Interviewer: A phenylalanine in a loop just past a helix marks this site on a SLOG family protein from Bosea. The binder is a nanobody, numbered sequentially along its chain.

Target: MTTAIICGGRSYGIVPSDHAPAAYERLRADADREKARLAQILMAAVDRLGIDRMVMGDQKGADYLASSWCHEHDVPFQVYEADWRTHGDAAGPIRNLQMIKEERPMPEICIAFPGSRGTRNMVKQAQAHFLRVIPIDWTP

Starting binder: EVQLVESGGGLVQTGDSLRLSCAASGSDISGYPMAWFRQAPGKQRELVARVLDTGSTWYADFAKVRFTISRDTAKQTVYLQMSSLRPEDTAVYYCAVNIGFESYWGQGTQVTVSS

This is the structural model for those sequences.
Amino acid sequence: MTTAIICGGRSYGIVPSDHAPAAYERLRADADREKARLAQILMAAVDRLGIDRMVMGDQKGADYLASSWCHEHDVPFQVYEADWRTHGDAAGPIRNLQMIKEERPMPEICIAFPGSRGTRNMVKQAQAHFLRVIPIDWTP
Amino acid sequence: EVQLVESGGGLVQTGDSLRLSCAASGSDISGYPMAWFRQAPGKQRELVARVLDTGSTWYADFAKVRFTISRDTAKQTVYLQMSSLRPEDTAVYYCAVNIGFESYWGQGTQVTVSS
């Protein structure tokens, strides 16, 4: 059994709710493209990398798209929730570490969609624990 | 400052066993992830095996049956037991520890496996 961590930005595949009306069609097209890209990558992870279990956080964007995709395609998955009440700003990093240390079987790969500080933390933690990291569409 | 020193490499024949050692000094490494990497001439450095502070291990496919990573907390040492060695295992083997987000590496020990 090969388990992947899936991560990415909270805005990945999402139209911001407070957008200017004139921006809607462009933002919708961007979100649709990102949704399609994530689905394509997860399918390839199953078909080409032999990934048969996925774990992700509980945020909007990439996390939600990944768990929804796994549910729709009958791929085993586990969502790891961050406890913001207990840990405040540390809740995300603590949850990210839990995915590495508590998940069984231990994850071997981290697939990272574009994101911000929380995604960078997930990647740093994966690297710090010697996991393979596959960045998707990151600008060099 | 943590320092890592590998030892136990050498010239051996196909089918032989070797135990590599990585001695740490300067810091207690028992709470941190450790790994062995190798680099053959003209190739990129590749992960061989890792062990987390929880005791959980992982092995590359080529190592999964033949190699064992372990640590001795009292001696601040991590080991790579290699058996059934093959010429394609010829490489410089490096030990690494990650403390926080910083990586610390040893100087490497040469393993050469003759046919």
């Amino acid at each position: 059994m090969t388990t992947a961590i899936i991560c990415g930005g909270r805005s990945y595949g999402i139209v911001p709710s407070d957008h200017a009306p004139a921006a809607y069609e462009r933002l919708r097209a961007d979100a649709d493209r990102e949704k399609a890209r994530l689905a394509q990558i997860l399918m390839a992870a199953v078909d080409r990398l032999g990934i048969d279990r996925m774990v992700m956080g509980d945020q909007k964007g990439a996390d939600y798209l990944a768990s929804s995709w796994c549910h729709e395609h009958d791929v085993p998955f586990q969502v790891y929730e961050a406890d913001w009440r207990t840990h405040g700003d540390a809740a995300g990093p603590i949850r990210n570490l839990q995915m590495i240390k508590e998940e069984r079987p231990m994850p071997e790969i981290c697939i990272a969609f574009p994101g911000s500080r929380g995604t960078r933390n997930m990647v740093k933690q994966a690297q710090a624990h010697f996991l393979r990291v596959i960045p998707i569409d990151w600008t060099p | 400052e943590v320092q890592l020193v590998e030892s136990g490499g050498g010239l051996v024949q196909t089918g032989d066993s070797l135990r590599l050692s990585c001695a740490a000094s300067g810091s207690d490494i028992s709470g941190y992830p450790m790994a062995w990497f190798r680099q053959a001439p003209g190739k990129q450095r590749e992960l061989v095996a890792r062990v987390l502070d929880t005791g959980s291990t992982w092995y590359a496919d080529f190592a999964k049956v033949r190699f064992t990573i372990s640590r001795d907390t009292a001696k601040q040492t991590v080991y790579l037991q290699m058996s059934s060695l093959r010429p394609e295992d010829t490489a410089v083997y490096y030990c690494a520890v990650n403390i926080g987000f910083e990586s610390y590496w040893g100087q490497g020990t040469q393993v050469t496996v003759s046919s």

How do they meet?

Designer: All structures and binding outcomes here are computed predictions, not measurements. That phenylalanine, target F130, lies against binder P33, A35, F37, R50, A96 and N98. In CDR2, binder D53 forms a salt bridge with target K101, and binder W58 hydrogen-bonds to target E108. Each step mutates the best design so far, the template.

Interviewer: Does binding survive I29V+P33T intact?

Designer: Yes, and it is predicted to improve greatly, so this becomes the template. In CDR1, T33 keeps proline's packing against target H129 and F130 and adds a hydrogen bond to H129, which proline's side chain cannot make. Position 29 has no steady contact either way. Binder R50 and N98 lose backbone hydrogen bonds to target F130 and A128 respectively, and binder F101 leaves A128. Threonine is the likelier contributor, though it isn't isolated.

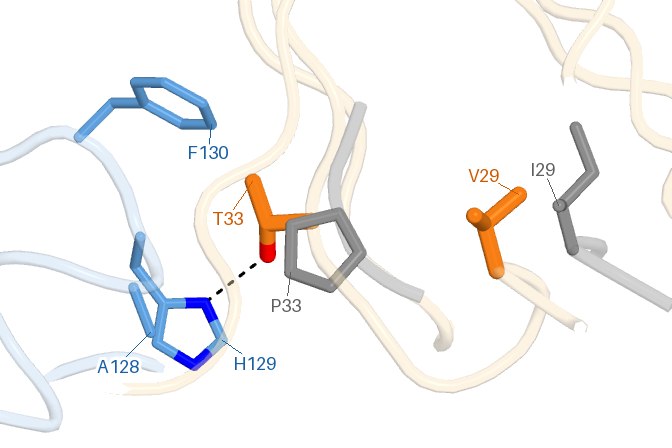
P33T and I29V near target A128, H129 and F130, with old side chains gray, new ones orange and target residues blue. The close-ups each come from a single predicted structure, whose polar contacts are dashed; the description keeps to bonds found in a majority of the models.

Interviewer: Suppose A35W+T54E were introduced. What would happen to binding?

Designer: It would probably weaken sharply, and no reliable pose emerges. A35 in CDR1 sits against target F130, where tryptophan plausibly has no room. T54 in CDR2 has no steady contact, though a new charge there could also matter.

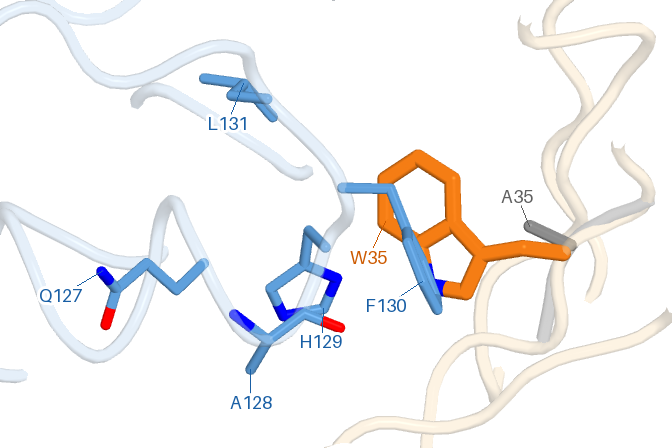
A35W laid onto the template's pose, near target H129, F130 and L131.

Interviewer: Claim: A35G+G100R and the template bind about equally. True or false?

Designer: False; the variant is predicted to bind far worse, with no dependable placement. Glycine removes the methyl that meets target F130, while arginine adds positive charge to CDR3 where binder G100 grazes target K124. Lost packing or repulsion could be responsible.

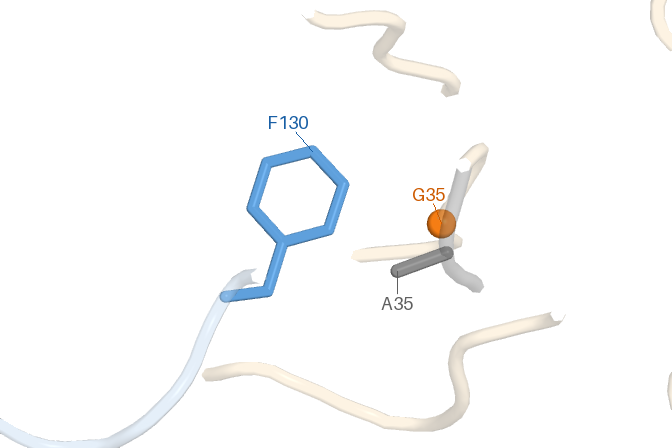
A35G beside target F130.

Interviewer: Would T33D+F101L bind less well than the template?

Designer: Yes, far less well by prediction, and its pose is uncertain. Aspartate puts a charge where T33 packs on target H129 and F130, which may be costly to bury. Leucine replaces the CDR3 ring lying against target K124 and Q127, so the blame can't be assigned.

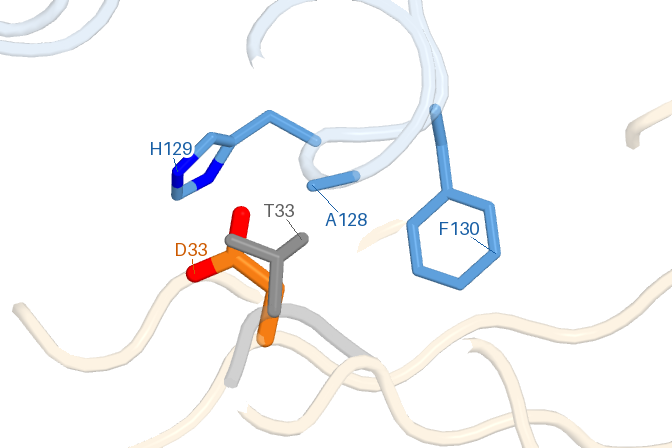
T33D near target A128, H129 and F130.

Interviewer: Does binding hold up under A35V+T57I?

Designer: No, it is expected to weaken greatly, with no convincing pose. Even valine's branch may crowd target F130. T57 in CDR2 only brushes target M106, but its mutation may contribute too.

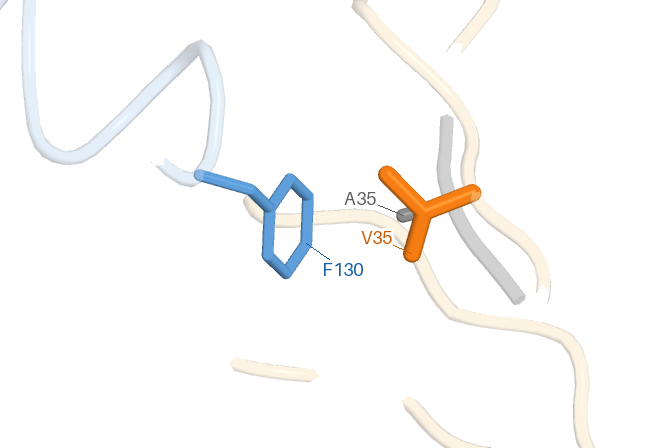
A35V beside target F130.

Interviewer: What if A96Y+F101H were introduced?

Designer: Binding would probably drop steeply, and the complex isn't placed reliably. A96 in CDR3 is another small neighbour of target F130, so tyrosine may take space that ring needs. Histidine also offers target K124 and Q127 a more polar surface than phenylalanine does.

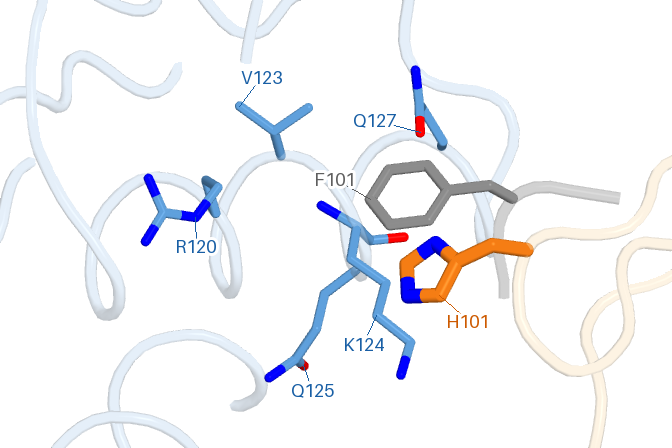
F101H laid onto the template's pose, near target K124, Q125 and Q127.

Interviewer: True or false: L52M+W58F binds about as well as the template?

Designer: False; it is computed to bind far worse. In CDR2, M52 packs on target K101 and M106 just as leucine does. F58 still touches target E108, but lacks tryptophan's ring NH and loses both the hydrogen bond to E108 and the packing on M106. That points toward position 58 without proving it.

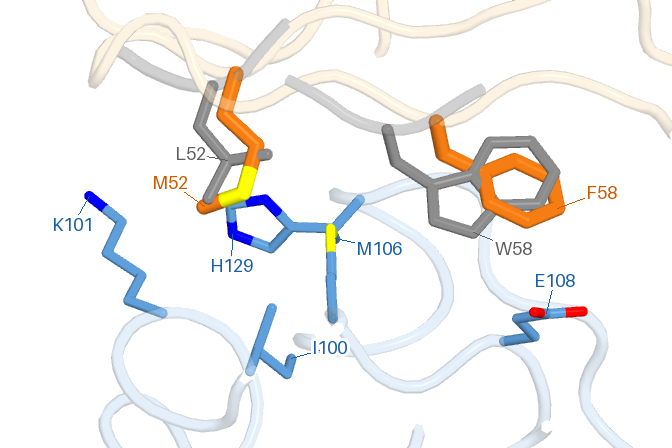
L52M and W58F near target K101, M106 and E108.

Interviewer: Would S56T+F101I bind less well than the template?

Designer: No, it is predicted to bind better, and it becomes the template. T56 in CDR2 keeps serine's hydrogen bond to target R104. Binder I101 gives up the ring's packing on target K124 and Q127 and has no steady contact. The contacts don't explain the gain, though that packing appears dispensable.

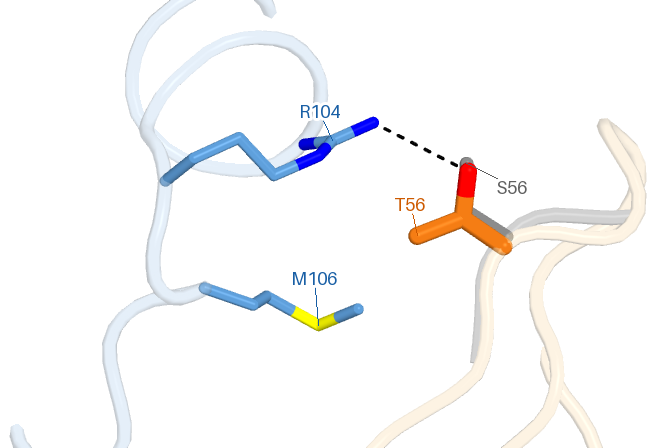
S56T near target R104 and M106.

Interviewer: Does binding survive L52Y+T56S intact?

Designer: Yes, it improves in the prediction, and both mutations carry forward. Y52 retains leucine's contacts with target K101 and M106, adds packing on I100 and H129, and hydrogen-bonds to the I100 backbone. A broad ring tipped with a hydroxyl seems to suit this partly greasy patch. The restored S56 keeps the bond to target R104 and also touches M106, so it may share the credit.

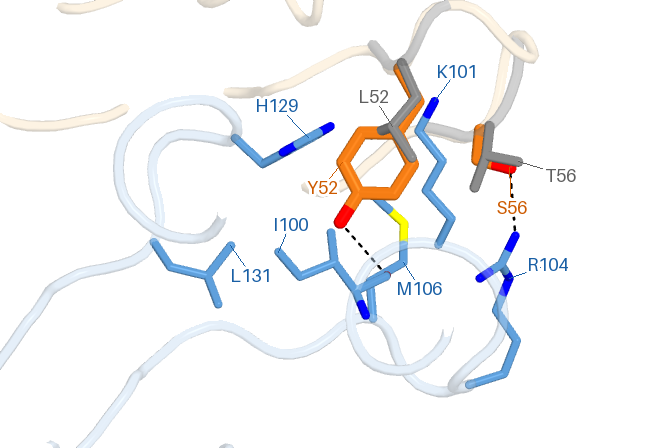
L52Y and T56S near target I100, K101, R104, M106 and H129.

Interviewer: Suppose W58Y+I101F came in. What then?

Designer: Binding would likely fall a long way, with no trustworthy pose. Tyrosine can donate a hydrogen bond, but perhaps not from where W58 reaches target E108 while covering M106. Binder I101 only skims target K124, and earlier templates accommodate phenylalanine there, so I suspect position 58.

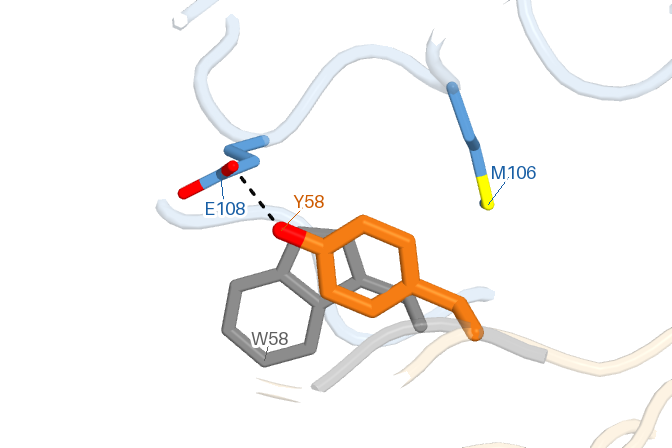
W58Y near target M106 and E108.

Interviewer: Claim: A35L+Y52R matches the template. True or false?

Designer: False; predicted binding is far worse and the pose unresolved. Leucine again enlarges a residue facing target F130. Arginine replaces the ring that packs on target I100, M106 and H129, and brings positive charge near target K101. Either could be enough.

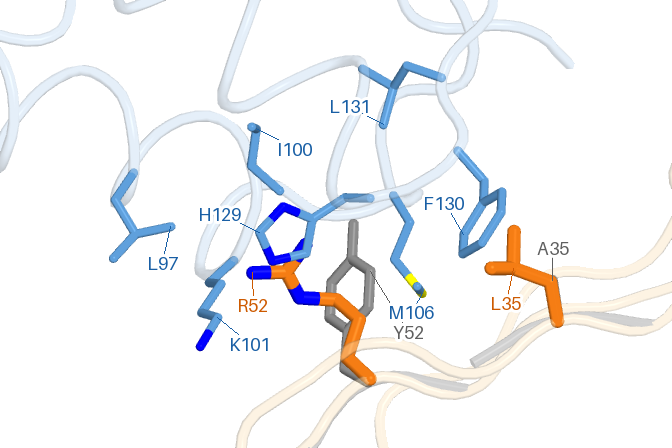
Y52R and A35L laid onto the template's pose, near target I100, K101, M106 and F130.

Interviewer: Would T33D+N98A bind less well than the template?

Designer: Yes, it is modelled as much weaker, and the pose shifts. D33 leaves target H129 and F130 for a salt bridge with target K101. In CDR3, A98 packs on H129 and F130 but cannot make asparagine's hydrogen bond to the target Q127 backbone. Binder R50 loses its backbone bonds to target P107 and H129, and binder Y52 loses its bond to target I100. The new charge pair apparently doesn't repay those losses.

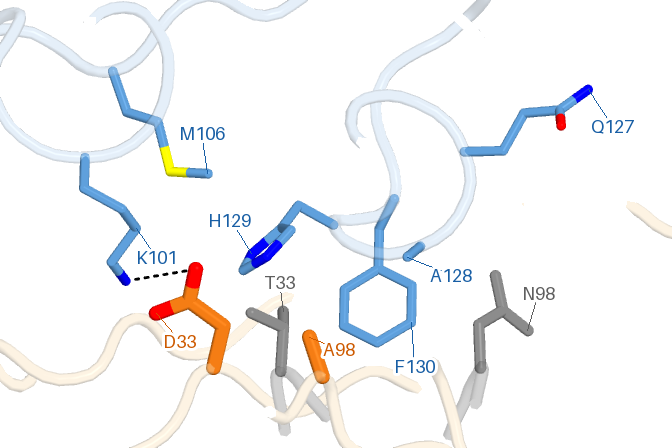
T33D and N98A near target K101, Q127, H129 and F130.

Interviewer: Does binding withstand W58H+I101M?

Designer: No, it is predicted to weaken severely, without a settled pose. Histidine has a ring NH but is smaller than tryptophan, and may not span target M106 and E108. Methionine replaces a residue at the fringe, by target K124, making it the less obvious cause.

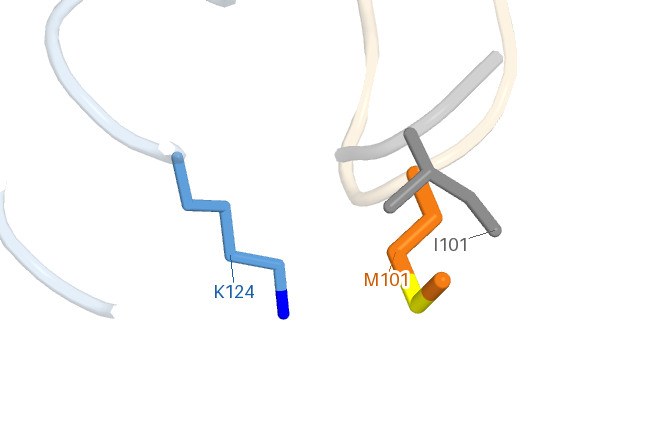
I101M beside target K124.

Interviewer: What would T33P+W58Y do to binding?

Designer: It would probably weaken it greatly, and no clear pose remains. Proline removes the hydroxyl that bonds to target H129, while tyrosine again displaces the tryptophan at target M106 and E108. Both losses plausibly count.

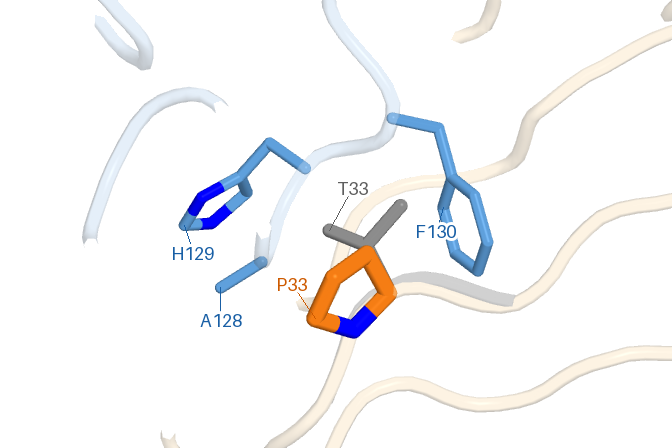
T33P laid onto the template's pose, near target A128, H129 and F130.

Interviewer: True or false: Y52L+E102D and the template bind about equally?

Designer: False; the variant is expected to bind far worse. L52 still touches target K101, M106 and H129, but loses the packing and backbone bond at target I100. Binder position 102, in CDR3, has no steady contact with either acid. This supports tyrosine's reach to I100, although an indirect effect of D102 remains possible.

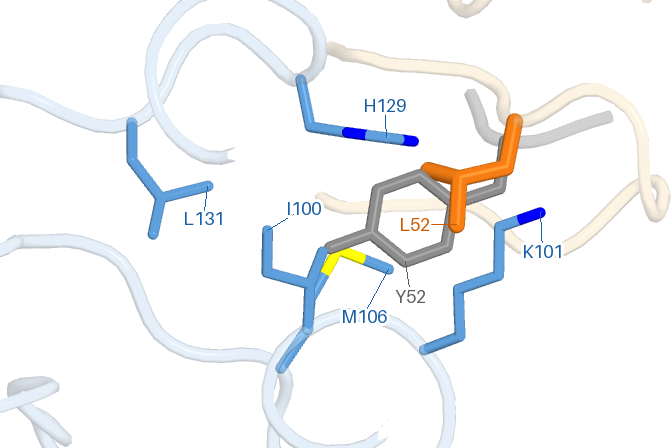
Y52L near target I100, K101, M106 and H129.

Interviewer: Would Y52L+N98D bind less well than the template?

Designer: Yes, far less well in the prediction, with no credible pose. Tyrosine's hydroxyl is gone again. Aspartate also lacks the amide NH2 that N98 can offer the target Q127 backbone, and puts charge beside target A128 and F130, which may compound the loss.

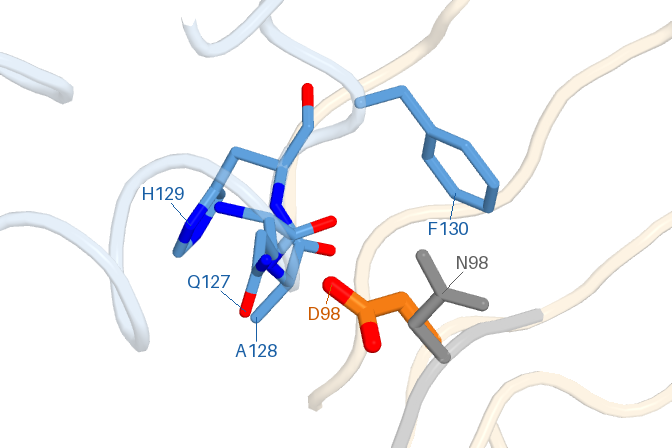
N98D laid onto the template's pose, near target Q127, A128 and F130.

Interviewer: Which design comes out best overall?

Designer: The one carrying I29V+P33T+L52Y+F101I, with position 56 back at serine. It has a confidently modelled interface and is predicted to bind far better than the start.

Final binder: EVQLVESGGGLVQTGDSLRLSCAASGSDVSGYTMAWFRQAPGKQRELVARVYDTGSTWYADFAKVRFTISRDTAKQTVYLQMSSLRPEDTAVYYCAVNIGIESYWGQGTQVTVSS

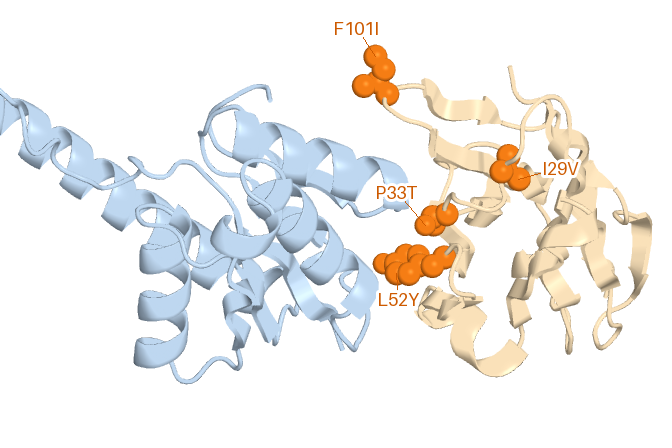
The whole final complex, with the target pale blue, the binder pale orange and side chains that differ from the start as orange spheres.

Interviewer: What does this target want from a binder?

Designer: The predictions favor a snug seat for target F130, with small A35 and A96 alongside binder F37 and R50. They favor threonine at 33 for target H129, tyrosine at 52 reaching target I100, and tryptophan at 58 across target M106 and E108. Binder R50 and N98 supply hydrogen bonds to the target backbone, D53 pairs with target K101, and a small hydroxyl residue at 56 meets target R104. Binder position 101 needs no aromatic ring.

They disfavor resizing A35, enlarging A96, putting an acid at 33 or 98, and replacing Y52 or W58, even with smaller rings at 58. Since every step pairs mutations, each of these preferences is an inference.